Nanobody substitutions against a Vibrionaceae thioredoxin family protein

An arginine stands out on this target, a thioredoxin family protein from Vibrionaceae, offering a positive charge beside the leucines and valine of a largely helical site. The binder is a nanobody, numbered sequentially along its chain, as is the target. Every structure and effect here is a computed prediction, and none comes from measurement.

Target sequence: MIRFLFLPLLLVSSMAAARPDNIYDPSRDAFSDYQNARISASSKHQNIFVIAGGNWCSYCYKFERNLKESALDLVIENNFILMKANFGDGNDNERFFSLFPEITIYPHIMIISPEGKLLESTVPSTESEFRGLLSKYAVTATSA

Starting nanobody: EVQLVESGGGLVQAGGSLRLSCVASGITLDNDVLAWYRQPPGNERDWVATIWDSLTAYADSVKGRFTVSRDNAKNTLYLQMNSLEPEDTATYYCWDVDAKIWGQGTLVTVSS

Folding the sequences together gives this model.
């Protein structure tokens, strides 16, 4: 008589697929991300484009959708060091945000030089104003 | 009537070059985000390049070989394709991202 042992079926965790609409990661340390962004910015001679917000922020979702629909997310990724900085949901990233003037309205944009100089801190109110930030602060390999 | 019309496709040997054009009528392209996509035979449409104002972005597979540009006076978007490879064989589409209008495409075939 052969006894078959019940092999328990291991359920593959679906945790990676459980949050399709998250646009910020509260588990990330924005100070550490900023240090890495500074290294990349220096190497590529590009400014850092910081978008501060959280998954609780309805305007942050509208902003993210508008970036994707206009393909400006691709323009930012290729012309800046893009960094999304989480605020809220159990991680206020106080060490990172204390480096800069207080932010009270989200989404909030900061443009930072490779040397760590704050070049711009603003809440974009129009698509035209936002696109103007890209033209103003993108470092192009233009004529010498 | 609003339309985008691509041209400049054709058969080219590997290592060769082509310049694609996309001429708009019924709209102006100035201040719009403009893009090139391509659809290889039997595959999905893939992003190639985007231009807005003077800023450009390229897919990794074409960076250094392809150059997107535009001439607002001619209402035309260009794609200069150099060092072509057989993997670049596709129908190339221009897209006005802001107006949400596709061109009809132009076929590029790169033979080895």

The arginine is target R131, which initially forms a salt bridge with binder D98 and a hydrogen bond with the backbone of binder N31. The binder's CDR2 loop covers much of the remaining site. Each mutant is compared with the incumbent, the best design so far.

1. What happens to binding when the binder carries L55I? It is predicted to deteriorate sharply. In CDR2, L55 rests against target V75, N79, L134 and A138, whereas the mutant cannot be placed reliably on the target. Isoleucine branches closer to the backbone, which may spoil the fit, but there are no dependable contacts to confirm this.

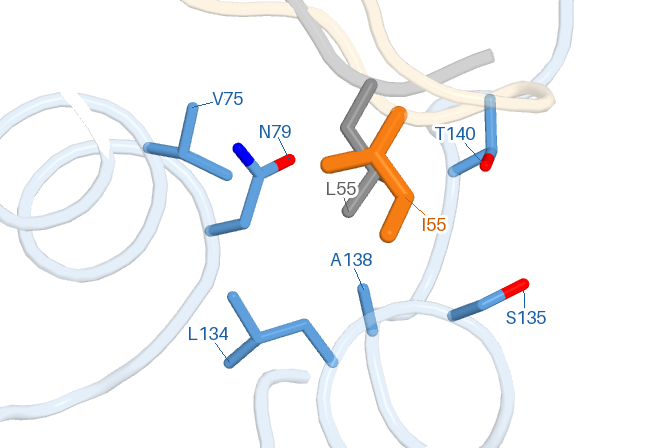
L55I near target V75, N79, L134 and A138, with the old side chain gray, the new one orange and target residues blue. The close-ups each come from a single predicted structure, whose polar contacts are dashed; some don't hold up in repeat predictions, and the text doesn't count them.

2. If the incumbent acquires W52M, which way does binding move? Far upward, most likely. The CDR2 tryptophan lies against target L72, R131, L134 and S135, and methionine keeps all but S135. A slimmer, flexible nonpolar chain may settle between the leucines and the arginine more easily than a rigid ring. This mutant becomes the incumbent.

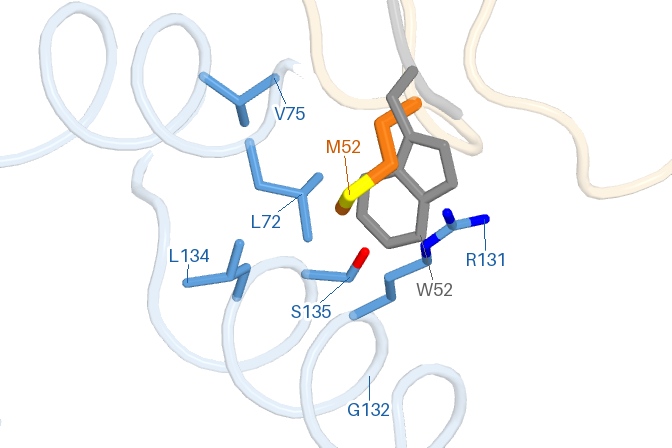
W52M with target L72, R131, L134 and S135.

3. What is the verdict on D53M? Beneficial, by prediction. Binder D53, hydrogen-bonded to target S135 at the start, only grazes it in the incumbent. Methionine lies against both S135 and R131, and binder M52 now reaches target V75. Covering the arginine's hydrocarbon stem seems more useful here than offering it another negative charge. D53M is carried forward alongside W52M.

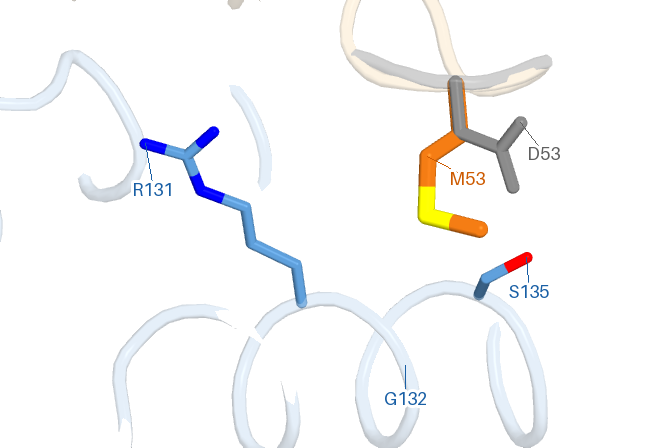
D53M beside target R131, G132 and S135.

4. How does binding respond to L55I now that both methionines are present? It probably deteriorates. L55 touches target V75, L134, S135 and A138; isoleucine keeps S135 and A138 but trades V75 and L134 for polar N79. Binder D98 also comes near the like charge of target E127. Leucine's shape apparently gives better access to the hydrophobic surface, and it stays.

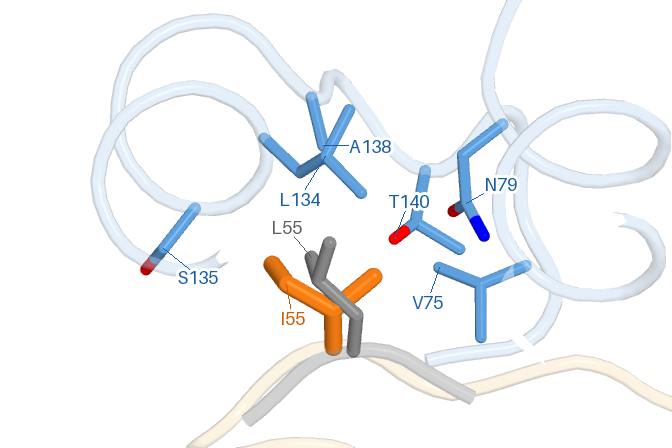
L55I in the methionine-bearing binder, with target V75, N79, L134, S135 and A138.

5. Suppose the incumbent takes on V33P: where does binding go? Downward, most likely. V33 in CDR1 brushes target S70, A71, L72 and R131, while proline presses on R131 alone. Binder T50 and A57 gain contact with target V75, but M52 loses it. Proline's constrained backbone may shift the neighboring loop unfavorably.

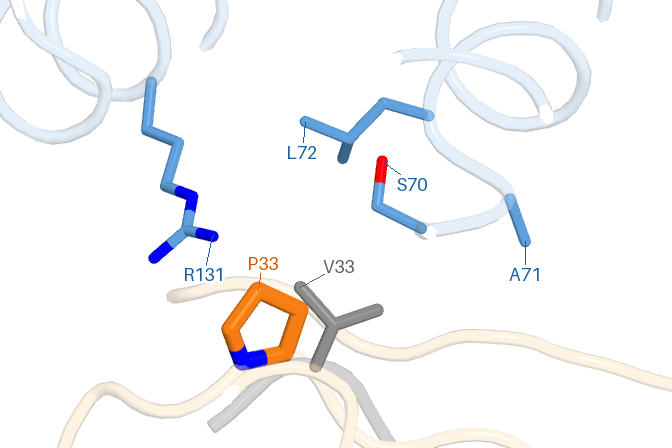
V33P facing target S70, A71, L72 and R131.

6. What is the verdict on M53F? It is predicted to be detrimental. Phenylalanine keeps methionine's contact with target R131 but gives up S135, and binder M52 parts from target V75. Nonpolar character alone seems insufficient, since a flexible chain can follow this helix surface where a flat ring may not.

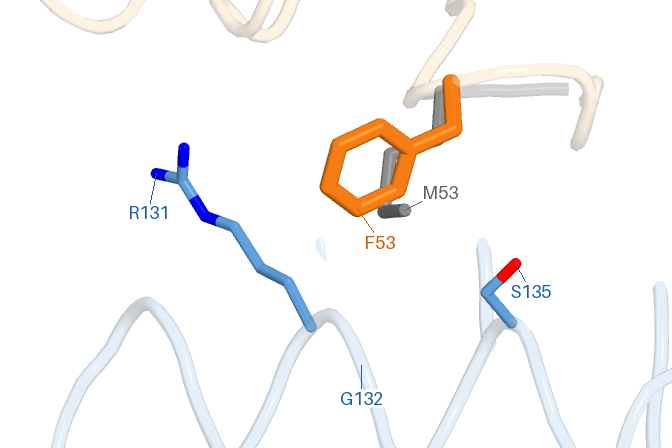
M53F next to target R131 and S135.

7. What happens when the binder carries A57L? Predicted binding falls steeply. The CDR2 alanine nestles against target L74 and N78, and with leucine the modelling finds no trustworthy arrangement of the complex. The likeliest inference is that this close approach leaves too little room for a larger side chain.

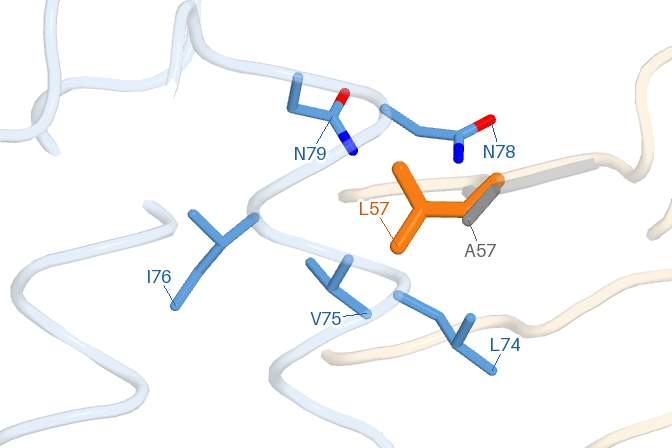
A57L laid onto the earlier design's pose, near target L74, V75, N78 and N79.

8. If V33T enters the incumbent, which way does binding move? Probably downward. Threonine replaces valine's light touches on target S70, A71, L72 and R131 with a hydrogen bond to R131, while binder D98 comes close to target E127. The new bond may not repay the cost of taking a hydroxyl out of water in partly nonpolar surroundings.

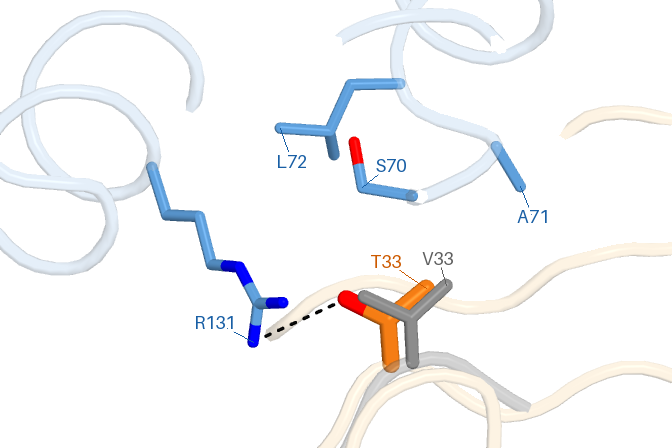
V33T with target S70, A71, L72 and R131.

9. And the verdict on A57S? Strongly detrimental, in the model. Serine still touches target N78 and hydrogen-bonds to it and to the backbone of target L74, and binder K63 also bonds to N78. These gains do not explain the drop. Alanine's nonpolar contact with L74 is lost, however, which together with A57L suggests a spot suited to something both small and nonpolar.

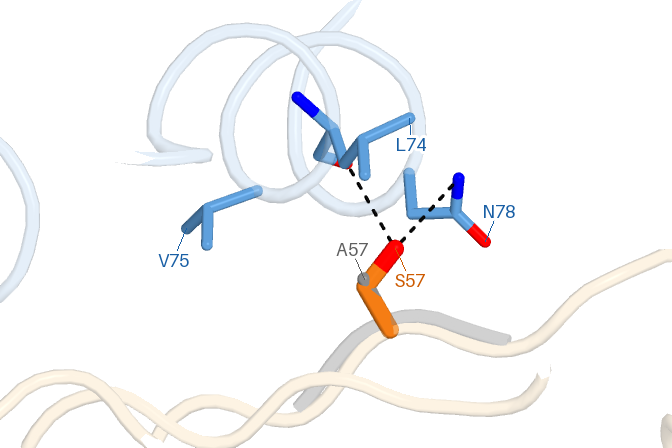
A57S beside target L74, V75 and N78.

10. What becomes of binding with D98E? It is expected to deteriorate greatly. Aspartate and glutamate at this CDR3 position both form the salt bridge to target R131, but binder M52 loses target V75 in the mutant. The longer acid may hold the bridge at a less favorable spacing, though the contacts hardly account for so large an effect.

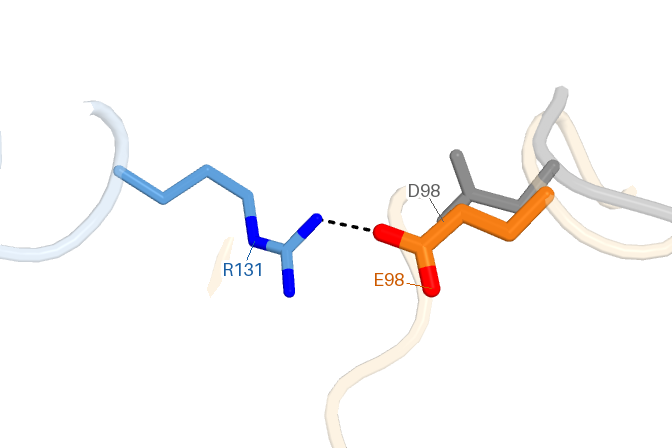
D98E opposite target R131.

11. Were the incumbent to acquire V33R, where would binding head? Far downward, most likely. Valine skims target S70, A71, L72 and R131, and the arginine mutant yields no credible bound structure. A long, positive side chain could crowd this spot and repel R131. With proline and threonine also faring worse, valine's modest nonpolar shape appears useful despite its light contacts.

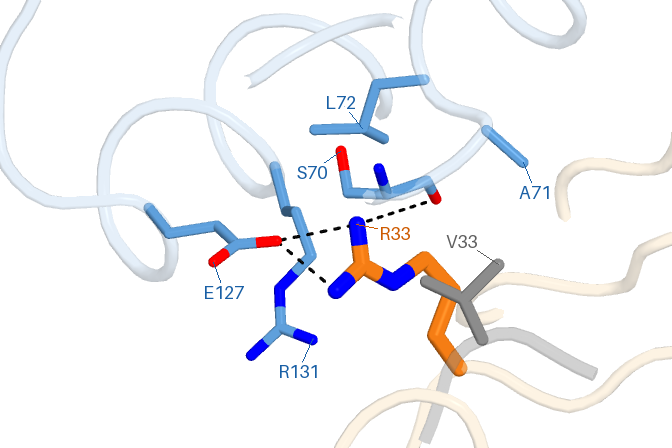
V33R near target S70, A71, L72, E127 and R131.

12. What is the verdict on T50V? The prediction is that it helps. T50 in CDR2 only skirts target A71, L74 and V75, whereas valine sits firmly against A71. Swapping a hydroxyl for a methyl plausibly suits this nonpolar patch without adding much bulk. The gain comes even though binder D98 now lies near target E127, and T50V joins the incumbent.

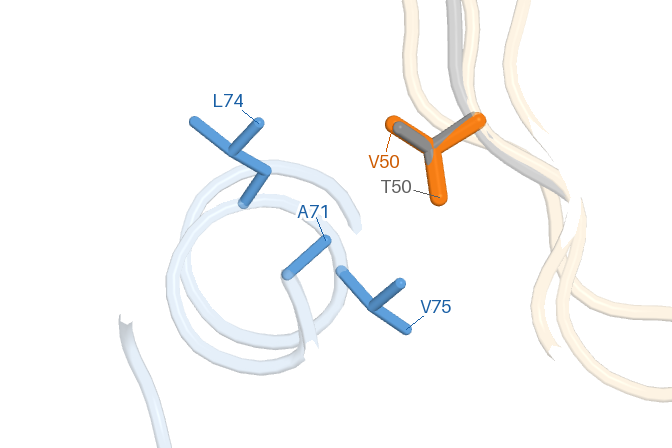
T50V facing target A71, L74 and V75.

13. What does D98E do to binding with V50 in place? Binding probably deteriorates. Either acid bridges to target R131 and sits near the negative charge of target E127, but glutamate again costs binder M52 its contact with target V75. The repeat supports the inference that side-chain length matters as well as charge.

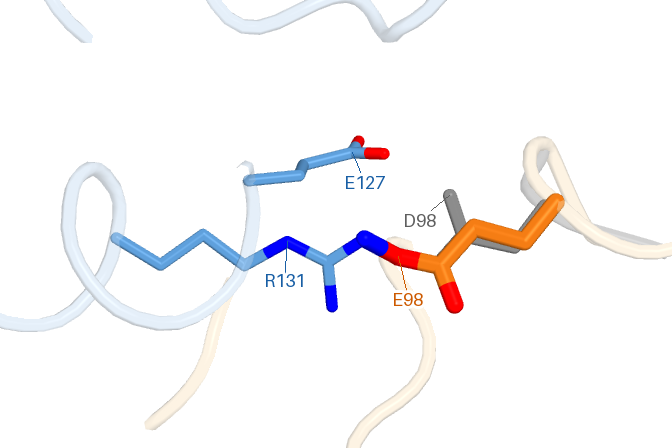
D98E in the V50 binder, with target E127 and R131.

14. If the incumbent acquires L55F, which way does binding move? Steeply downward, by prediction. Phenylalanine keeps target S135 and A138 but exchanges V75 and L134 for N79 and T140, and binder M53 loses target R131. Like isoleucine, the ring seems unable to occupy leucine's hydrophobic niche, and its bulk may also displace the loop.

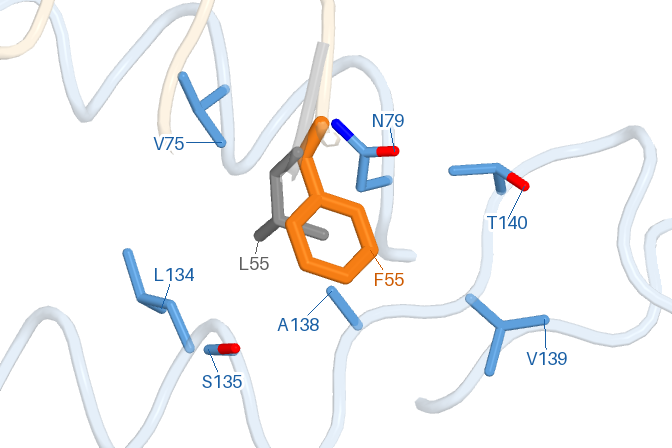
L55F among target V75, N79, L134, S135, A138 and T140.

15. What is the verdict on D98G? Highly detrimental, as computed. Glycine makes no lasting contact with the target, giving up both the salt bridge to R131 and the unfavorable approach to E127. The attraction seems to outweigh the repulsion, although a looser CDR3 backbone could contribute to the loss.

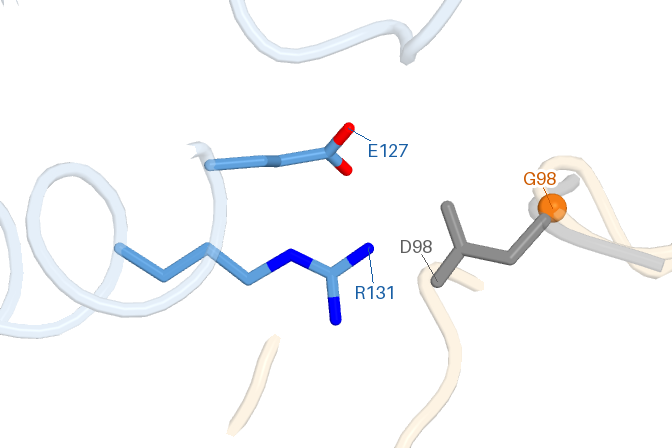
D98G near target E127 and R131.

The best design overall carries T50V, W52M and D53M. Its interface is modelled with confidence, and it is predicted to bind far better than the starting nanobody.

Final nanobody: EVQLVESGGGLVQAGGSLRLSCVASGITLDNDVLAWYRQPPGNERDWVAVIMMSLTAYADSVKGRFTVSRDNAKNTLYLQMNSLEPEDTATYYCWDVDAKIWGQGTLVTVSS

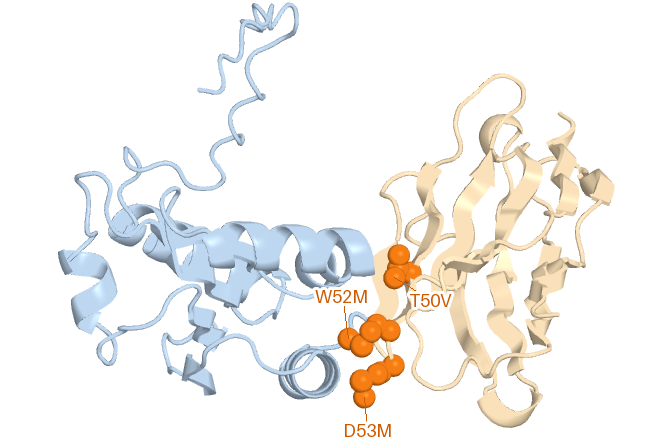
The whole final complex, with the target pale blue, the binder pale orange and the side chains that differ from the start as orange spheres.

What does this target want from a binder? The predictions favor a closely fitted, mostly nonpolar CDR2. That means flexible methionines at binder positions 52 and 53, the first against target L72, V75, R131 and L134 and the second against R131 and S135. It also means leucine at 55 reaching target V75 and L134, alanine at 57 against L74 and N78, and valine at 50 against A71. Outside CDR2, valine is preferred at binder position 33, and a short acid, aspartate, at 98 to pair with target R131.

Other contacts go untested by substitution. Binder W47 meets target L74, binder V97 meets S70 and A71, and the backbones of binder T56 and Y58 hydrogen-bond to N79 and N78, respectively.

The predictions argue against aromatic rings at 52, 53 and 55, isoleucine at 55, added bulk at 57, proline or arginine at 33, and lengthening or removing the acid at 98. They also disfavor hydroxyls at 33, 50 and 57, where a small nonpolar side chain fares better even when the hydroxyl finds a hydrogen bond.